The target is a TetR family transcriptional regulator.

Target sequence: MLDAAVQCFWAQGFETTSIRDLMEKTGLTAASLYNAWGDKRAIYLTALDRYVENSIGARIRRCEALPPREALHAFFAEILRRSLTDREHKGCLVVNSALEMAPRDPDIRRVIAGVLVRIETFFRSCAEAGQQDGTITRATPAKAQAQHLLGVLMGVRVLARVRPEKALLQGVVGTALASLDAQANGGAEASPDSAALRASASSGGARRA

Starting binder: GKTIEELDKELDELFDKYIDDLIEATQKAKKESGGGPNNKEYSEKAELIFAAYAMLFEAIYDEIEELEEEEEEEEN

Co-folded model of the target and the binder:
Amino acid sequence: MLDAAVQCFWAQGFETTSIRDLMEKTGLTAASLYNAWGDKRAIYLTALDRYVENSIGARIRRCEALPPREALHAFFAEILRRSLTDREHKGCLVVNSALEMAPRDPDIRRVIAGVLVRIETFFRSCAEAGQQDGTITRATPAKAQAQHLLGVLMGVRVLARVRPEKALLQGVVGTALASLDAQANGGAEASPDSAALRASASSGGARRA
Amino acid sequence: GKTIEELDKELDELFDKYIDDLIEATQKAKKESGGGPNNKEYSEKAELIFAAYAMLFEAIYDEIEELEEEEEEEEN
Repeated sequence: MLDAAVQCFWAQGFETTSIRDLMEKTGLTAASLYNAWGDKRAIYLTALDRYVENSIGARIRRCEALPPREALHAFFAEILRRSLTDREHKGCLVVNSALEMAPRDPDIRRVIAGVLVRIETFFRSCAEAGQQDGTITRATPAKAQAQHLLGVLMGVRVLARVRPEKALLQGVVGTALASLDAQANGGAEASPDSAALRASASSGGARRA
Repeated sequence: GKTIEELDKELDELFDKYIDDLIEATQKAKKESGGGPNNKEYSEKAELIFAAYAMLFEAIYDEIEELEEEEEEEEN
């Protein structure tokens, strides 16, 4: 029932999804939908929370089992996989909601902002731990690294809807992850080759003979 | 041959196995190092695990790209 509502809003957005669409997808009457949640907006907020916990929340929890550098690389590897296999071009409900709803709805804006803070906090925690264990460069503050990765995530999820090209998305992610390995001074550096390899299944794969 | 849907499912399964192997390697590394963080040694092991999976990821992505190119040509 709630998963069916998620699919409607994910595919169509808030404005274009009607109560009739929700009735057809969930098998519930309008009265049942309104009795459970009150109105379409409340259904949407509940669906958004469901999406967040089953996608972003689950991904963060799984990646937290890994050391900090690998957690960041695994997070973006999954983002790449989802972006390159998104055949319906549905993108990310959080990103889509930010573009559609946040300008017009202060409560939805706050919910979305909270989700983005949660993601940034995960990135920052990884960056801080990686700087402490020597696997992530100290040349850039961990806060800035997290902010940069958040922007990259948003960009990749938007790009995936309109230009889901392997080389493009791998290039964006690979450059972002390589920035965690770069050093500002004359010491031996973490290798950008490792970051590019992790972000890319094939940097030259489209050129098979 | 396989469909794009079947290849997407293979990517899902392969990614899950890759992550599970990384988690297992992490747990072994922590146990062997006496519970202290040794993320540099783990990072070297993680690179070897990724290299083992990278050829499989690459092959599946390439096959998907070829099927997508064939579909675009047929539609045009």

All the structures and outcomes here are computed, and none has been measured in a lab.

The first mutant combines F15Q, I19A and E66L. In the binder's first helix, Phe15 rests against the target's Ala77, Glu78 and Arg81, and Ile19 against its Arg62 and Ala74. Glu66, in the second helix, has no regular partner. The mutant ranks far lower than the starting design, with no reliable placement on the target. Removing so much hydrophobic surface from neighboring helical turns is the likely cause.

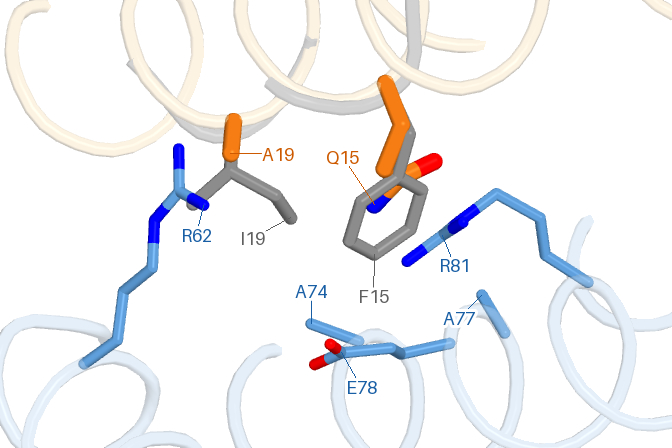
F15Q and I19A laid onto the earlier pose near the target's Arg62, Ala74 and Arg81, with old side chains gray, new ones orange and target residues blue. Only one of the repeated predictions is pictured each time, with dashes for its possible hydrogen bonds; the description keeps to bonds found in a majority of the models.

Next come I19F, at the position facing the target's Arg62 and Ala74, and F50W, at a second-helix position without a consistent contact. This pair ranks higher and becomes the best design so far. Phe19 keeps the old partners and adds the target's Cys63 and Leu66, while Trp50 only grazes its Ala77. The broader ring at 19 plausibly covers this nonpolar patch better, outweighing the loss of a salt bridge and a backbone hydrogen bond to the target's Arg62.

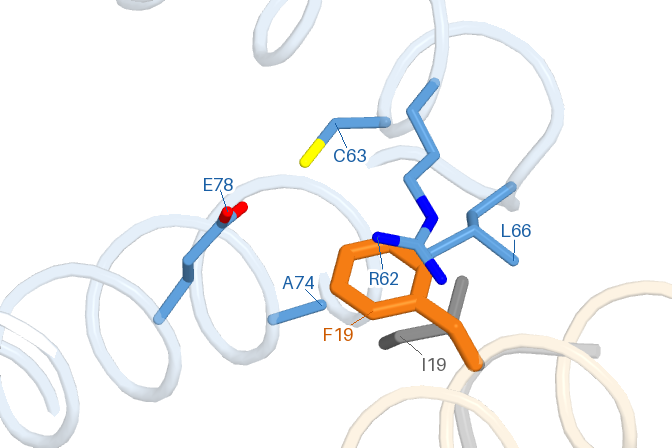
I19F among the target's Arg62, Cys63, Leu66 and Ala74.

F15W enlarges the ring lying on the target's Ala77, Glu78 and Arg81, and E65T replaces a second-helix glutamate that brushes its Lys166. The result ranks far lower. The binder moves, Trp15 misses the target's Glu78, and the binder's Glu58 loses a hydrogen bond to Gln170. Tryptophan may be too bulky here, though Thr65, now skimming the target's Arg207, could also contribute.

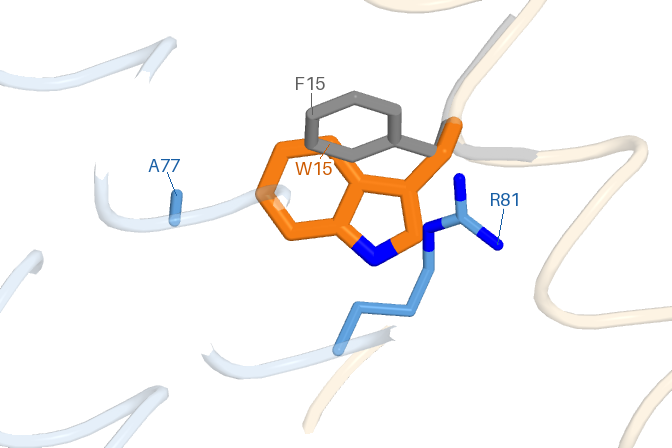
F15W by the target's Ala77 and Arg81, with the old binder laid onto the new pose.

D16G replaces a first-helix aspartate paired with the target's Arg62, and E65P the glutamate near its Lys166. Ranking far lower, this mutant has no dependable bound arrangement. Besides removing a salt bridge, it puts a poor helix former in each helix, which may undermine the fold.

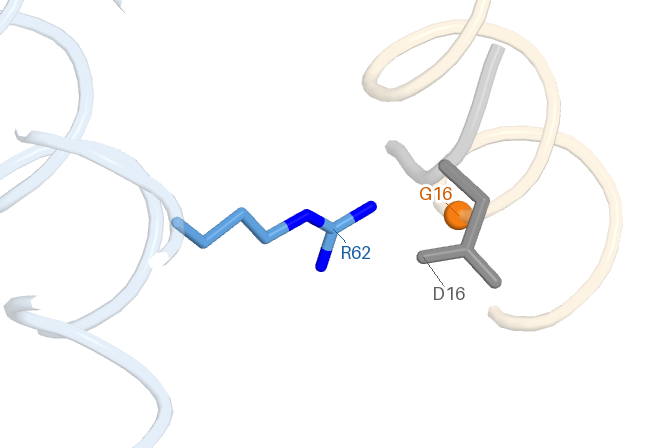
D16G laid onto the earlier pose beside the target's Arg62.

Another mutant carries L11H, N39V and D62S. The binder's Leu11 lightly touches the target's Arg81 and Thr85, Asn39 in its loop hydrogen-bonds to Asp133, and its Asp62 forms a salt bridge with Lys166. It ranks lower. His11 leans on the target's Arg81 and Val39 on its Asp133 and Thr135, but Ser62 finds no partner. The added packing apparently fails to repay the lost polar bonds.

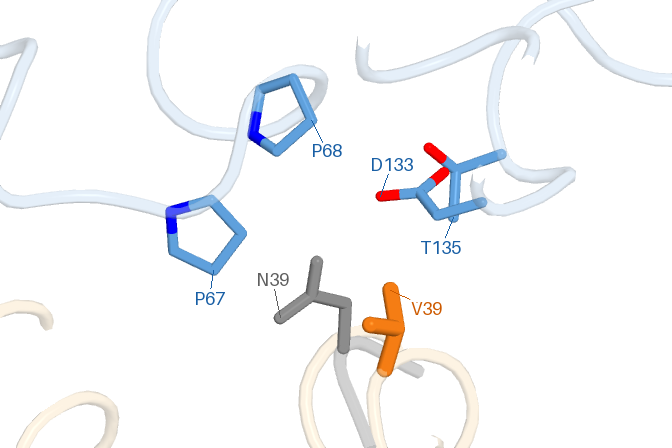
N39V near the target's Asp133 and Thr135.

N39L also replaces the asparagine bonded to the target's Asp133, this time alongside I64T, where a second-helix isoleucine just reaches its Arg87. The ranking falls far lower, and the binder's position becomes uncertain. Like valine, leucine cannot donate a side-chain hydrogen bond to the aspartate, and threonine may also weaken the binder's helix.

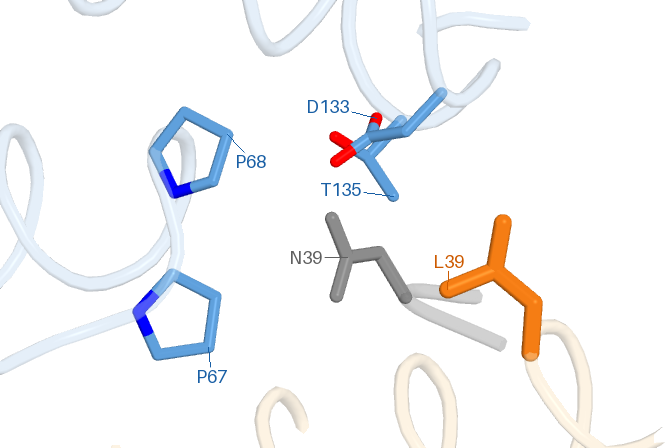
N39L laid onto the earlier pose near the target's Asp133 and Thr135.

D8W and Y18W both fall in the first helix. Asp8 touches the target's Thr85 and pairs with its Arg87, while Tyr18 has no lasting contact. Together they rank lower. Trp8 meets the target's Leu84 and Thr85, and Trp18 its Ala74 and Ala77. However, the target's Arg87 loses its links to the binder's Ile4, Asp8 and Glu68, which may cost more than the rings gain.

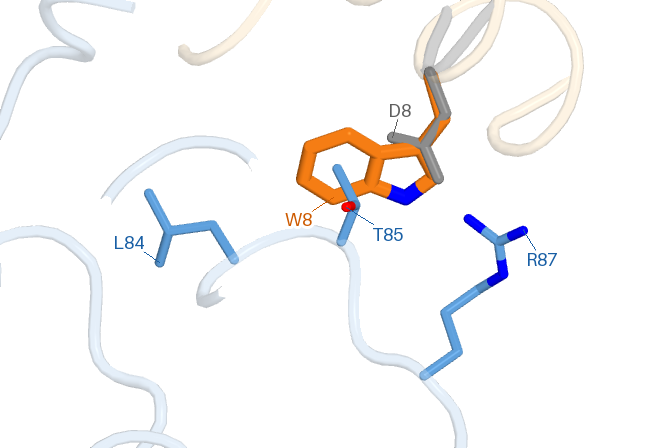
D8W near the target's Leu84, Thr85 and Arg87, with the old binder laid onto the new pose.

P37Y replaces a loop proline with no regular partner, and E68W a second-helix glutamate that forms a salt bridge with the target's Arg87. This mutant ranks far higher and is now the best design so far. Tyr37 lies against the target's Pro67, and Trp68 against its Thr85 and Arg87. As the binder repositions, its Asp8 leaves Arg87 to bond with the target's Arg81 and Thr85. Aromatic rings pack well against proline and arginine, so the pair may anchor opposite ends of the interface.

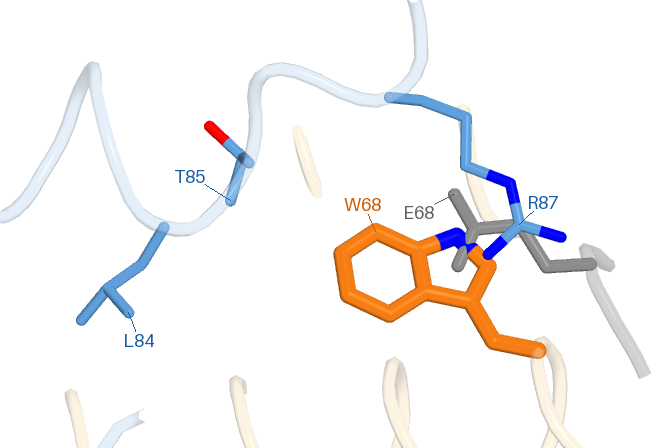
E68W beside the target's Leu84, Thr85 and Arg87.

In the first helix, D12E lengthens an acid paired with the target's Arg81 and Arg82, and T26V replaces a threonine touching its Pro67. Conservative as they look, they rank far lower. Glu12 keeps its salt bridges, but Val26 moves to the target's Leu66, and the displaced binder loses the bonds from its Asp8 to Arg81 and Thr85. Those bonds seem sensitive to small changes in geometry.

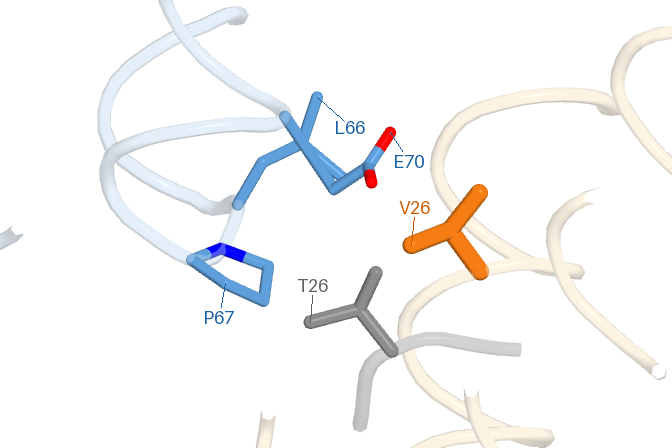
T26V near the target's Leu66 and Pro67, with the old binder laid onto the new pose.

Y42F and E47I alter the second helix, where Tyr42 sits against the target's Pro67 and Glu70, and Glu47 grazes its Arg69. The mutant ranks lower. Phe42 keeps the same neighbors, Ile47 meets the target's Pro192, and the binder slides, pulling its Trp50 off Arg198. Hydrogen bonds also form elsewhere, so the contacts offer no clear explanation.

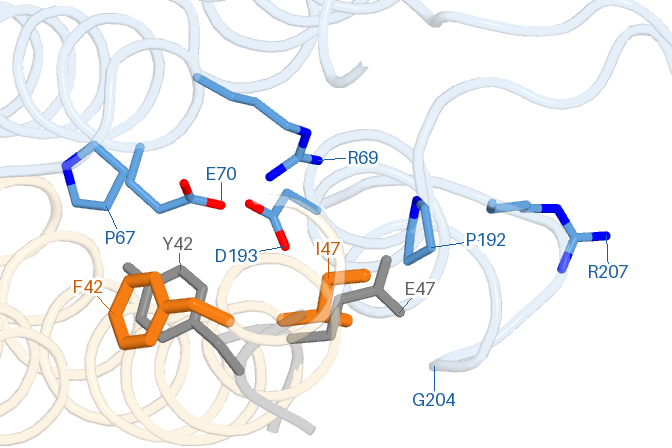
E47I and Y42F near the target's Pro67, Arg69, Glu70 and Pro192.

With D12Y and F15L, the binder changes the aspartate paired with the target's Arg81 and Arg82 and the ring covering its Ala77 and Glu78. This ranks far lower. Tyr12 touches the target's Arg81 and Thr85 but offers no charge, and Leu15 holds no consistent contact. New salt bridges form as the binder moves, yet they apparently cannot make up for the weakened center.

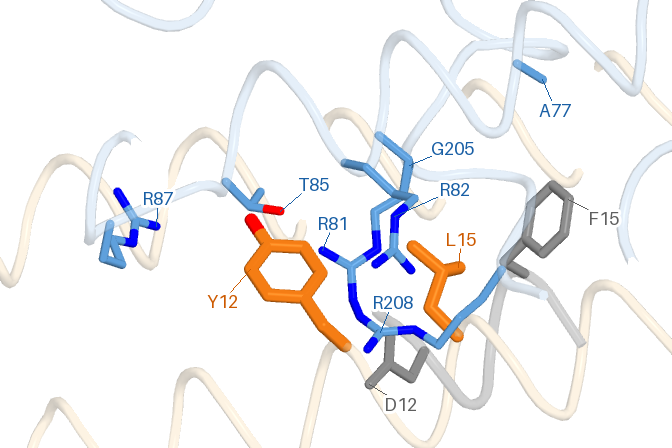
D12Y and F15L near the target's Ala77, Arg81, Arg82 and Thr85.

D12W replaces that same arginine-binding aspartate, while F19D replaces the ring set among the target's Arg62, Cys63, Leu66 and Ala74. The combination ranks far lower and cannot be placed with confidence. It probably mismatches both sites, removing an acid from a basic patch and adding one to a largely nonpolar patch.

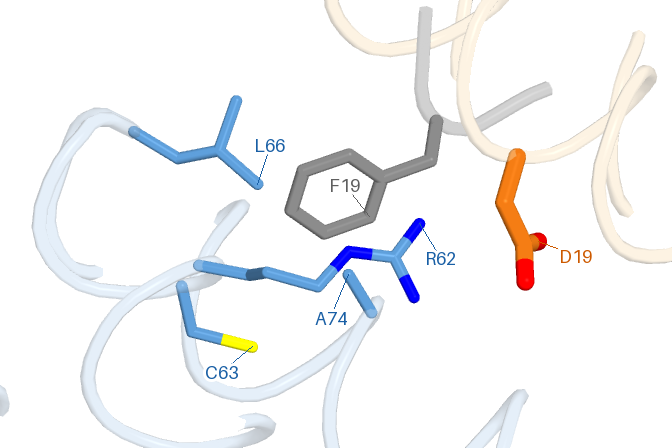
F19D laid onto the earlier pose among the target's Arg62, Cys63, Leu66 and Ala74.

D8E extends the aspartate bonded to the target's Arg81 and Thr85, and F15W again enlarges the ring over its Ala77 and Glu78. The outcome is a far lower rank. Glu8 loses its hold. Trp15 reaches the target's Ala77, Glu78 and Arg81, but the binder's Tyr18, Ile23 and Phe57 lose contacts as it resettles. The larger side chains may disturb the fit around them.

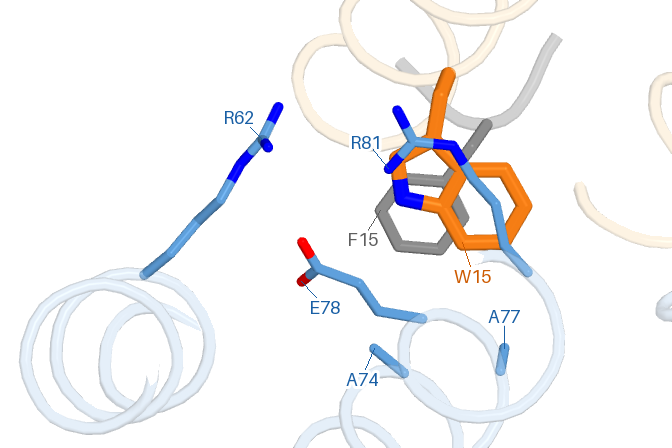
F15W near the target's Ala77, Glu78 and Arg81.

I4V, T26A and A46V come together. The binder's Ile4 has no regular partner by now, its Thr26 touches the target's Pro67, and its Ala46, in the second helix, touches Glu70. This mutant ranks higher, taking over as the best design so far. Ala26 and Val46 keep those partners, and Val4 brushes the target's Arg87. The binder tilts toward new contacts, from its Phe15 and Tyr61 to Arg81 and from its Trp68 to Leu84, while its Ile23 and Tyr42 give up some packing. The resized side chains may seat the helices better, though no single replacement can be credited.

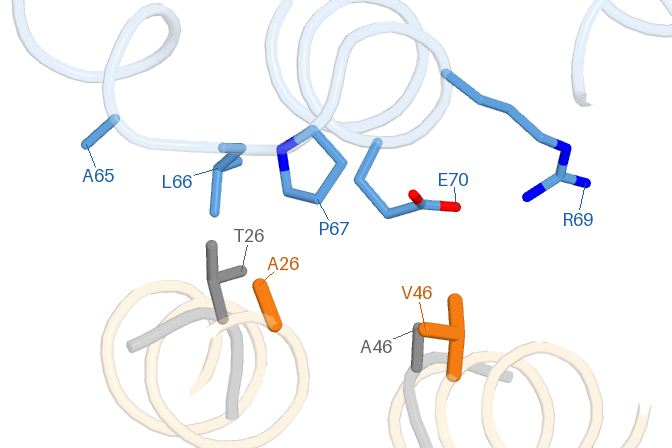
T26A and A46V near the target's Pro67 and Glu70.

F15A removes the ring against the target's Ala77, Glu78 and Arg81, and Y42I replaces a tyrosine that now hydrogen-bonds to its Glu70. The design ranks far lower, with no trustworthy docking. Losing aromatic cover in both helices probably leaves too little to hold it in place.

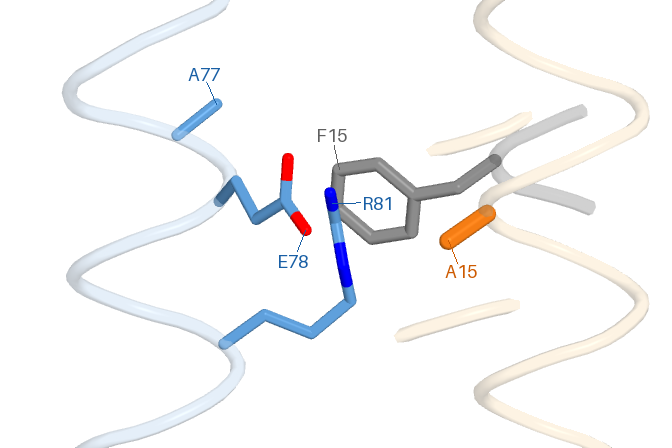
F15A beside the target's Ala77, Glu78 and Arg81.

D8E returns, at the aspartate bonded to the target's Arg81, together with Y37S, at the loop tyrosine lying on its Pro67. They rank lower. Glu8 merely skims the target's Thr85, and Ser37 its Asp133. The binder's Asn38 also leaves Gly134, and its Trp68 leaves Leu84. Glutamate again fails to reproduce the aspartate's bonds, and serine is likely too small to cover the proline.

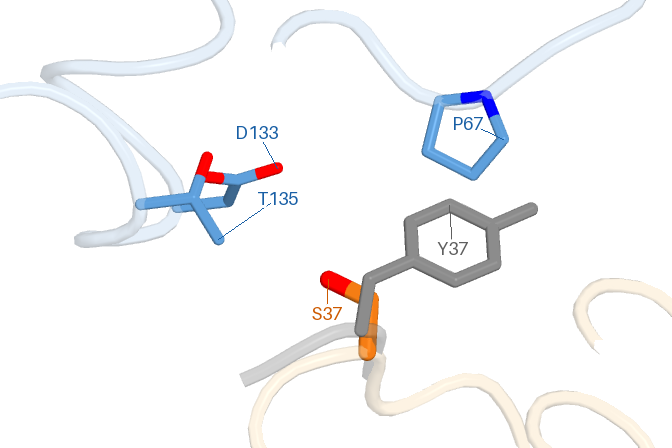
Y37S near the target's Pro67 and Asp133.

The best design overall carries I4V, I19F, T26A, P37Y, A46V, F50W and E68W. It ranks far higher than the start, and its interface is predicted with confidence.

Final binder: GKTVEELDKELDELFDKYFDDLIEAAQKAKKESGGGYNNKEYSEKVELIWAAYAMLFEAIYDEIEELWEEEEEEEN

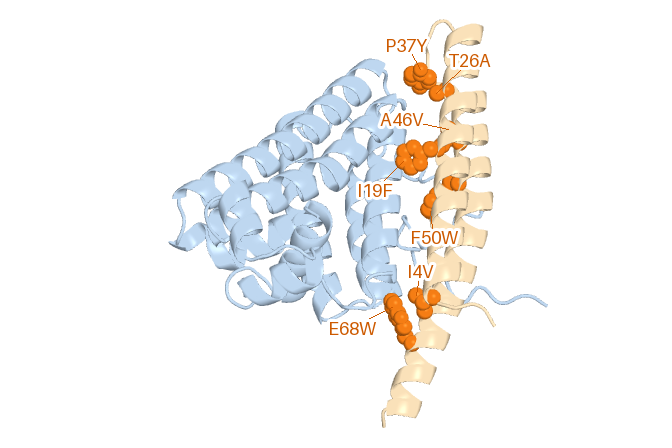
The final complex, with the target pale blue, the binder pale orange and the side chains that differ from the start as orange spheres.

For this target, the predictions favor an aromatic center: the binder's Phe15 over the target's Ala77, Glu78 and Arg81, and its Phe19 among Arg62, Cys63, Leu66 and Ala74. Every mutant that changed Phe15, whether to something larger or smaller, ranks far lower. The binder's Tyr37 and Trp68 extend the packing to the target's Pro67 and its Leu84 to Arg87 stretch, with Tyr42, Trp50 and Tyr61 of the binder lying between them.

Around those rings, the predictions favor acids facing the target's basic residues: the binder's Asp8 and Asp12 at Arg81, Asp16 at Arg62, and Glu58 and Asp62 at Lys166. They lean toward short aspartates at binder positions 8 and 12, a small residue at 26 and a polar one at 39. They disfavor shrinking or charging position 19, and putting glycine or proline in the helices. Because the replacements always came in groups, each of these preferences is an inference.